# Chemistry at a Mixed Greasy and Charged Surface: a Helical Minibinder against a DUF6968 Domain

## The site and the starting binder

The difficulty of this site lies in its mixture. Its strands and helices offer greasy side chains, among them Phe47, Tyr50, Met64, Ala67 and Leu70, but charged residues stand between them: Asp31, Arg45, Arg63 and Lys76. A binder must cover the greasy parts without burying a charge that has no partner, and it must satisfy the exposed backbone of the strand that runs through His48 and Tyr50.

The target was the DUF6968 domain-containing protein from an unclassified *Mesorhizobium*.

Target sequence: MAETFIERHFELGSTDEVTARFFRPVKRELDFCCDYEIAWPDKTRRFHAYGIDEVQALTLALRMAHANLLSSPEAKRGEIRWLGSSDLGLPVDSLPNPPSV

The binder was an 89-residue helical minibinder.

Starting sequence: NLEKLRLIRIMFQLLFIATFELIQNNASIKTVKKFKKIAKKYYKKVLKKSKDKKYSESEIELFSILDNLVEEYIEKNKDDDDDDDDDDD

In the starting model, two binder helices made the contacts. Along helix 1, Leu2 and Leu5 lay against the target's Leu30, Arg9 paired with Asp31, Gln13 reached the strand at Tyr50, and Phe16, Ile17 and Phe20 covered Met64, Ala67 and Leu70. On helix 3, Ser58, Glu61 and Leu62 met the strand around Phe47, while Glu72 paired with Lys76. The structures were computed, the verdicts on binding were inferred from them, and nothing was measured.

Each mutant below was compared with the parent sequence, meaning the best design up to that point.

## Along the strand from Arg45 to Tyr50

The first change, Y55L, fell in a binder loop. It was predicted to leave binding essentially unchanged, and the parent sequence was kept. Tyr55 had only grazed the target's Arg28 and Tyr50, and Leu55 made no lasting contact. With so little to lose, a neutral result is unsurprising.

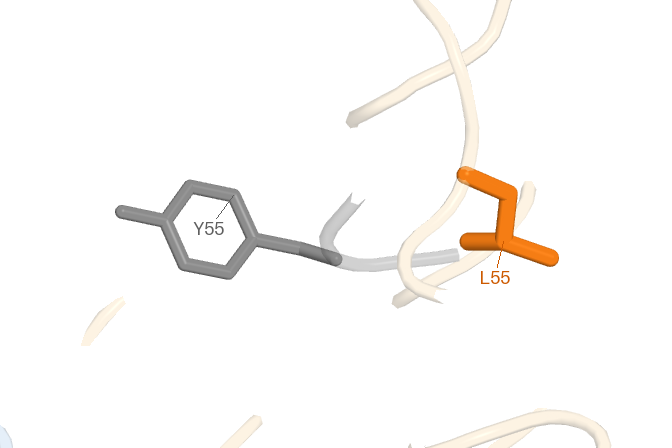
Close-up of Y55L, with the old side chain gray and the new one orange, the old binder laid onto the new pose, and no target residue (blue) close enough to be drawn. Here and below, any dashes link polar atoms that lie close in one sampled model; the text follows the consensus of the predictions, so the two can differ.

Next came Q13R, in the middle of helix 1. This mutant was predicted to bind more weakly than the parent sequence, which was retained. Gln13 had rested on the target's Ala49, Tyr50 and Met64, and its side chain had hydrogen-bonded to the backbone of Tyr50. With Arg13 the model gave no reliable placement of the binder, so no new contacts can be described. A longer, charged side chain probably suited this partly greasy spot poorly.

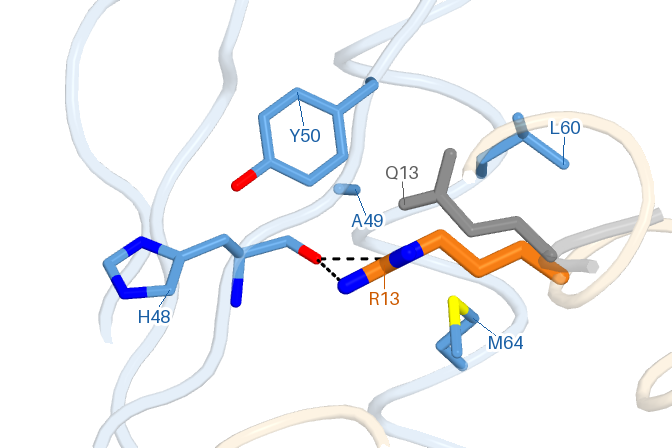
Close-up of Q13R, with the target's His48, Ala49, Tyr50, Leu60 and Met64.

On helix 3, E61P was predicted to make no real difference, and the parent sequence stood. Glu61 had formed a salt bridge with the target's Arg45 and lain against Phe47. Pro61 kept the Phe47 contact but, having no charge, lost the salt bridge. That pairing therefore seems to have contributed little to the prediction.

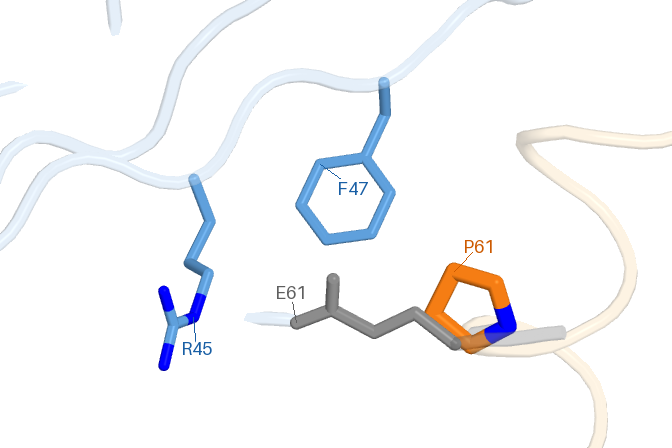
Close-up of E61P, with the target's Arg45 and Phe47.

## The Leu30 end of helix 1

L5Y altered a residue near the start of helix 1. Binding was predicted to stay about the same, so the mutant was not carried forward. Leu5 had touched the target's Leu30, whereas Tyr5 made no steady contact. The greasy pairing was apparently dispensable.

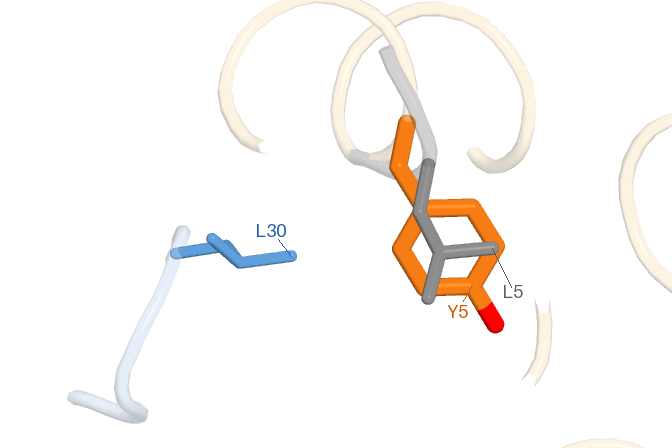
Close-up of L5Y, with the target's Leu30.

L5A cut the same side chain down to a methyl group. Again the prediction barely moved, and the parent sequence remained. Ala5 also lost Leu30, while the binder's Arg9 gained a hydrogen bond to Tyr50. Since a large aromatic residue and a very small one gave the same verdict, position 5 looks tolerant.

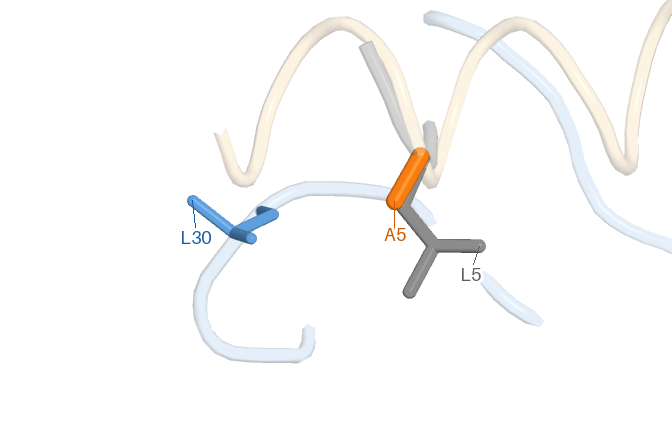
Close-up of L5A, with the target's Leu30.

The next mutant combined R6K, L14K and Y55L. Together they were predicted to strengthen binding, and the triple mutant became the parent sequence. Lys6 kept its predecessor's hydrogen bond to the backbone of Leu30 and its contacts with Leu30 and Asp31, and added Ile52. Lys14, replacing a leucine that had only brushed the target's Leu60, lay loosely near Gln56 and Leu60. Leu55 again made no steady contact, and Arg9 gained a hydrogen bond to Tyr50. Because Y55L had been neutral alone, the gain more likely came from one or both lysines, but no mutant separated them.

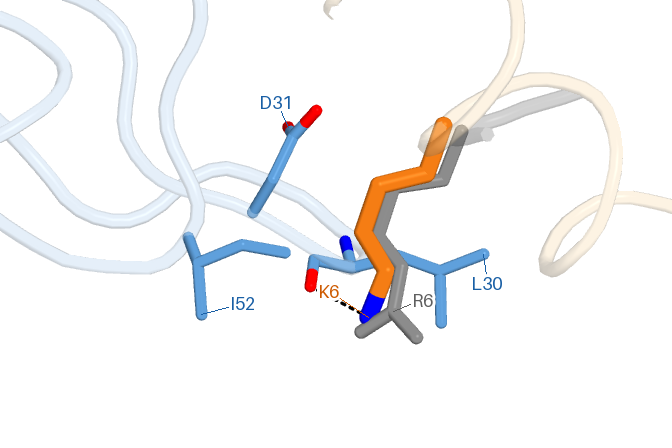
Close-up of R6K from the triple mutant, with the target's Leu30, Asp31 and Ile52.

## The middle of helix 1, over Arg63 and Met64

I17V trimmed one carbon from a side chain facing the target's helices. The mutant was predicted to bind more tightly and became the parent sequence. Ile17 had touched Leu60, Arg63 and Met64; Val17 held on to the last two. Around it, Met11 reached Pro99, Lys14 settled against Leu60, and Gln13 gained a hydrogen bond to the backbone of His48. The smaller side chain may have let its neighbors sit closer.

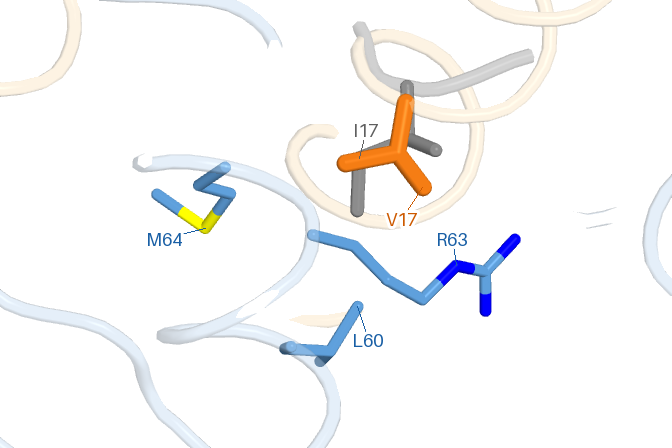
Close-up of I17V, with the target's Leu60, Arg63 and Met64.

A further mutant joined R9K, V17I and E75A. It was predicted to weaken binding, and the parent sequence was kept. Lys9 preserved the salt bridge with Asp31 and the contact with Tyr50 but not the hydrogen bond to Tyr50. Ile17 still touched Arg63 and Met64, and position 75 met nothing before or after. Elsewhere, Gln13 lost the His48 backbone and Lys14 lost Leu60 and Pro99, although Asn25 gained Leu95. Restoring the larger isoleucine is a plausible cause, but this mutant alone could not prove it.

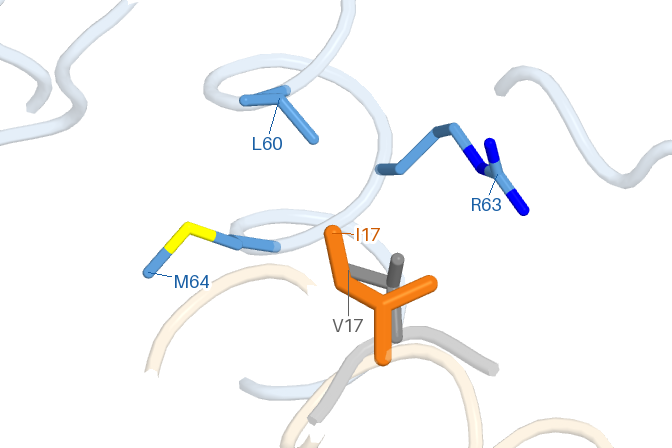
Close-up of V17I from the triple mutant, with the target's Leu60, Arg63 and Met64.

R9I, Q13R and I65L were then made together. This combination was predicted to bind much more weakly, and the parent sequence was retained. Arg9 had paired with Asp31, Gln13 had bonded to the backbone of His48 and Tyr50, and Ile65 had only skimmed Asn68 and Ser71. The model found no dependable pose for the mutant. Q13R had already been unfavorable alone, and Ile9 could not have paired with Asp31, but the shares of blame remain unknown.

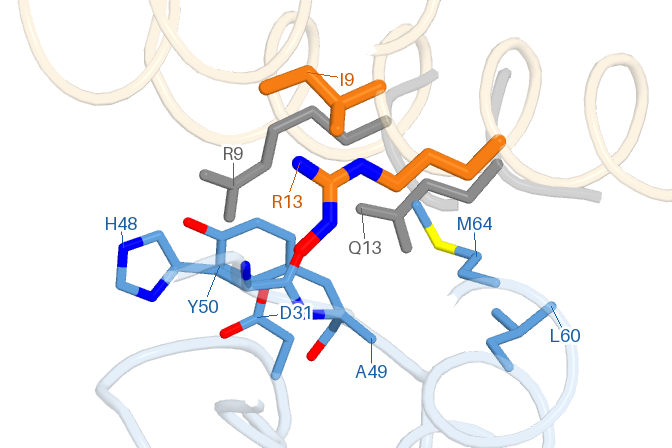
Close-up of R9I and Q13R, with the target's Asp31, His48, Ala49, Tyr50, Leu60 and Met64.

## Both ends of helix 1 and the face of helix 3

E21V, L22W and L62F were also introduced as a set. Binding was predicted to weaken greatly, and the set was dropped. In the parent sequence, Glu21 had paired with the target's Arg63 and touched the loop at Val92, Asp93 and Pro96, despite the like charge of nearby Asp93. Leu22 had lain on Pro96, and Leu62 on Phe47 and Met64. No trustworthy pose emerged for the mutant, so the loss cannot be assigned to any one change.

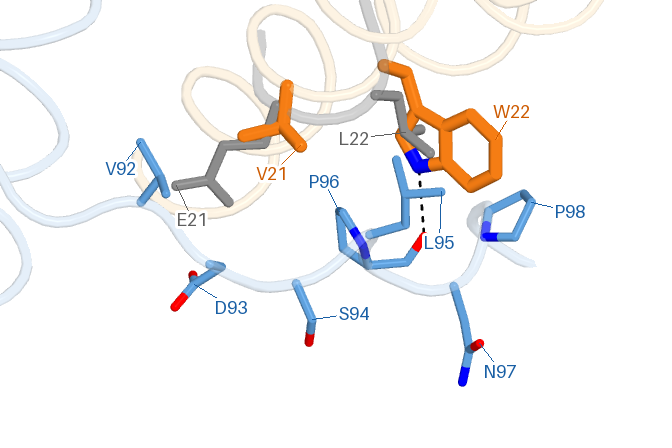
Close-up of E21V and L22W, with the target's loop from Val92 to Pro98.

R9K was now tried by itself. It was predicted to strengthen binding, and Lys9 entered the parent sequence. Like Arg9, it paired with Asp31 and lay against Tyr50, but it gave up the hydrogen bond to Tyr50. The contacts do not explain the gain. The result does make R9K an unlikely culprit in the earlier combination with V17I and E75A.

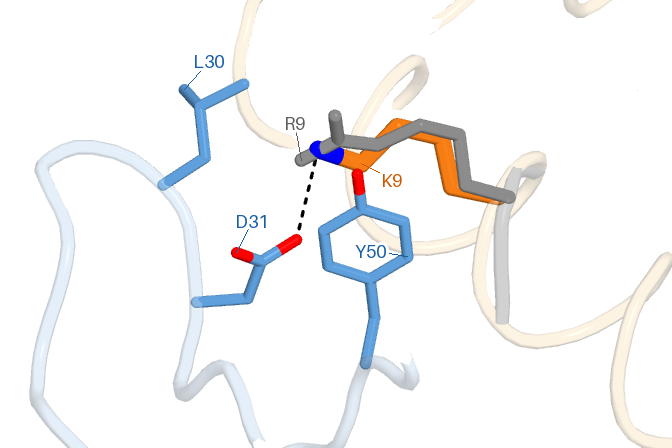
Close-up of R9K, with the target's Leu30, Asp31 and Tyr50.

E61W placed a large aromatic ring on helix 3. The mutant was predicted to bind much more weakly, leaving the parent sequence in place. Trp61 touched both Arg45 and Phe47, but three contacts on helix 1 vanished: Ile10 with Ile52, Phe16 with Met64, and Glu21 with Pro96. Proline had also removed the charge here without harm, so the size of tryptophan is the likelier problem.

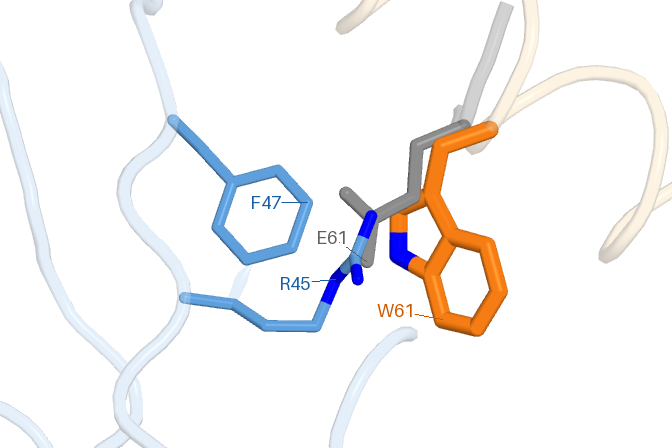
Close-up of E61W, with the target's Arg45 and Phe47.

## Helix 1 between the target's helices and its proline loop

V17L enlarged position 17 again. A large loss of binding was predicted, and Val17 stayed. Leu17 kept Arg63 and Met64 but dropped Leu60. Gln13 lost the His48 backbone, Leu15 lost Pro99, and Glu21 lost its hydrogen bond to the backbone of Asp93; only Ser58 gained, touching His48. This fits the earlier sign that extra bulk is unwelcome here.

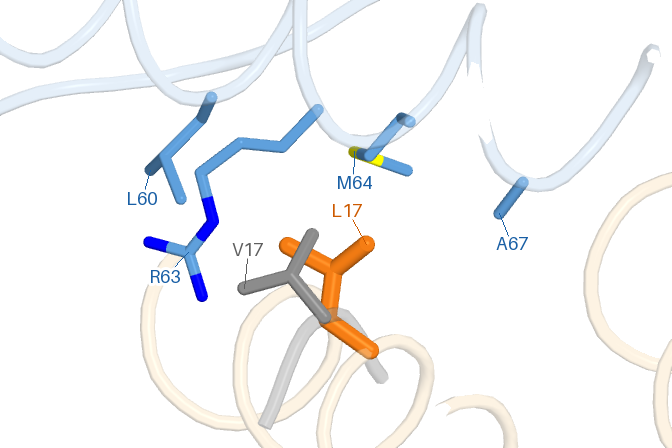
Close-up of V17L, with the target's Leu60, Arg63, Met64 and Ala67.

L15E replaced a greasy side chain with a charged one. The mutant was predicted to bind far more weakly and was not carried forward. Leu15 had covered Pro99, while Glu15 made no steady contact. Met11 and Lys14 also came away from Pro99, and Lys9 lost its pairing with Asp31. A negative charge was probably a poor match for the greasy face of a proline.

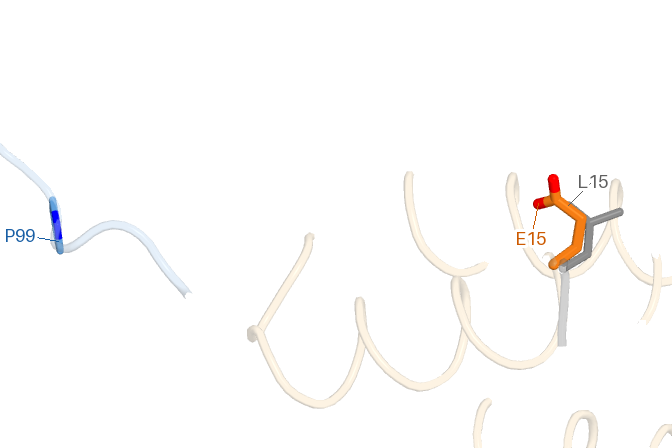
Close-up of L15E, with the target's Pro99.

Near the end of helix 1, N25H was predicted to weaken binding, and the parent sequence was kept. Asn25 had hydrogen-bonded to the backbone of both Asp93 and Ser94. His25 kept the bond to Ser94 and its contact there but lost the one to Asp93. The bulkier ring may have been less able to serve both.

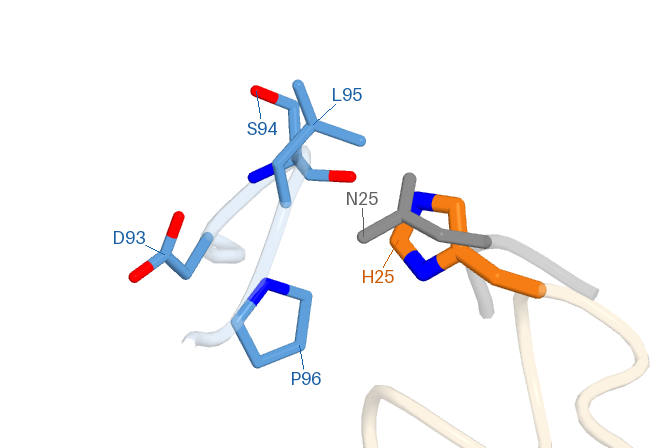
Close-up of N25H, with the target's Asp93, Ser94, Leu95 and Pro96.

## Position 21 and the loop at Val92 and Asp93

L2N, E21Q and E61W formed the next mutant. It was predicted to bind much more weakly, and the parent sequence was unchanged. Asn2 lost Leu30, though Glu3 gained it. Gln21 kept Val92, Asp93 and the bond to the Asp93 backbone but lost Arg63 and Pro96. Trp61 again touched Arg45 and Phe47, while Ser58 gained His48. Lys9 lost Asp31, and Asn25 lost its bond to Ser94. E61W had been just as unfavorable alone; the effects of the other two changes stayed hidden.

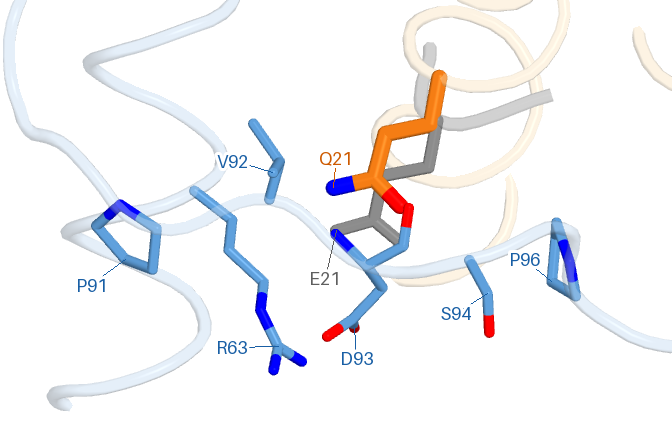
Close-up of E21Q from the triple mutant, with the target's Arg63, Pro91, Val92, Asp93, Ser94 and Pro96.

E21G removed the side chain at position 21 altogether. The mutant was predicted to bind more tightly, and it became the parent sequence. Gly21 merely grazed Val92 and Asp93, giving up the salt bridge with Arg63, the contact with Pro96 and the bond to the Asp93 backbone. Lys9 also lost Asp31, Lys14 lost Pro99, and Asn25 no longer rested on Ser94. Relief from the like charge of Asp93 may have helped, but the contact list alone would not have suggested a gain.

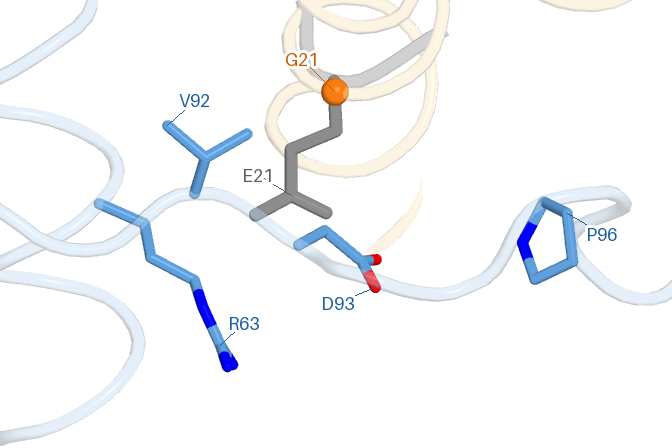
Close-up of E21G, with the target's Arg63, Val92, Asp93 and Pro96.

G21Q put back a long side chain without the charge. Binding was predicted to weaken greatly, and Gly21 was retained. Gln21 touched Val92 and Asp93 and bonded to the Asp93 backbone, Lys9 recovered Asp31, and Leu55 met Tyr50. In exchange, Val17 lost Leu60, Gln24 lost Val92, and Ser58 lost Phe47. Charge alone therefore cannot account for position 21; the size of the side chain probably matters too.

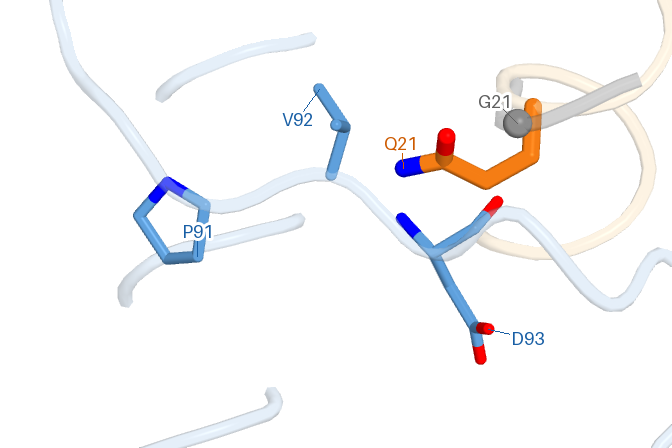
Close-up of G21Q, with the target's Pro91, Val92 and Asp93.

F20V, G21Q and E61D were combined last. The mutant was predicted to bind more weakly, so the parent sequence stood. Phe20 had spanned His66, Ala67, Leu70 and Val92, whereas Val20 reached only Ala67. Gln21 bonded to the Asp93 backbone and touched Asp93 and Leu95, and Asp61 just skimmed Phe47. Gln13, Lys14 and Phe16 lost Ala49, Leu60 and Met64 respectively, while Gln24 gained Leu70 and Ile38 gained Pro99. G21Q was already unfavorable alone, so the cost of the other two changes is uncertain.

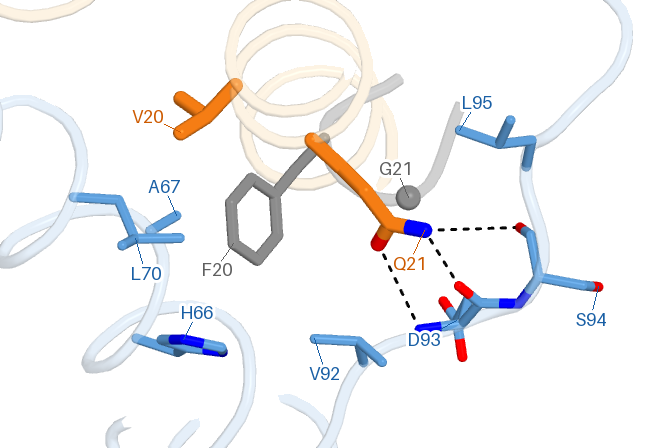
Close-up of F20V and G21Q, with the target's His66, Ala67, Leu70, Val92, Asp93, Ser94 and Leu95.

## The completed interface

The best design was the E21G mutant, which differed from the starting sequence by R6K, R9K, L14K, I17V, E21G and Y55L. It was predicted to bind much more tightly than the starting design, with a confidently modelled interface.

Final sequence: NLEKLKLIKIMFQKLFVATFGLIQNNASIKTVKKFKKIAKKYYKKVLKKSKDKKLSESEIELFSILDNLVEEYIEKNKDDDDDDDDDDD

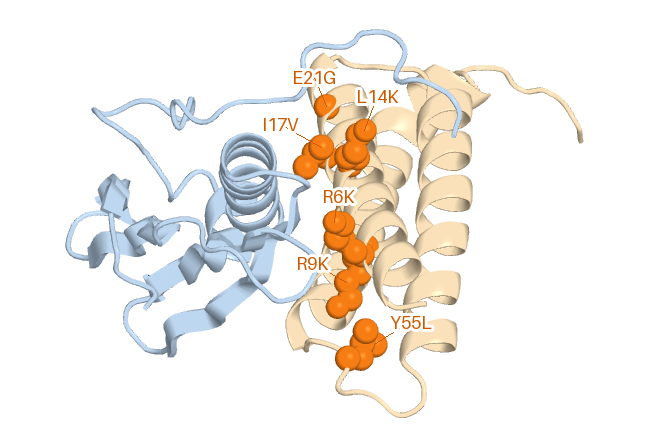
The whole final complex, with the target pale blue, the binder pale orange, and the side chains that differ from the start shown as orange spheres.

## What this target wants from a binder

The predictions favored a helix 1 that was greasy where it met the target's helices and polar where it met the strand. Position 13 called for glutamine, which bonded to the backbone of His48 and Tyr50; arginine was unfavorable alone and in combination. Position 17 favored valine over the bulkier leucine, and probably over isoleucine. Leu15 suited Pro99, where a negative charge should be avoided, and Asn25 was preferred to histidine beside Asp93 and Ser94. Phe20 covered a broad greasy patch, but its replacement was tested only alongside other changes.

Lysine was favored at position 9, although its pairing with Asp31 was absent from the final model and so cannot be the whole reason. Lysines at 6 and 14 arrived together, and their separate worth is unknown. At position 21 the predictions favored glycine over both glutamate and glutamine, which argues against a long side chain there even when it adds contacts.

On helix 3, position 61 tolerated glutamate or proline beside Phe47 but not tryptophan. Positions 5 and 55 were forgiving in the original parent sequence. The broader lesson is that close fit and suitable polarity counted for more in these predictions than the number of contacts any single residue made.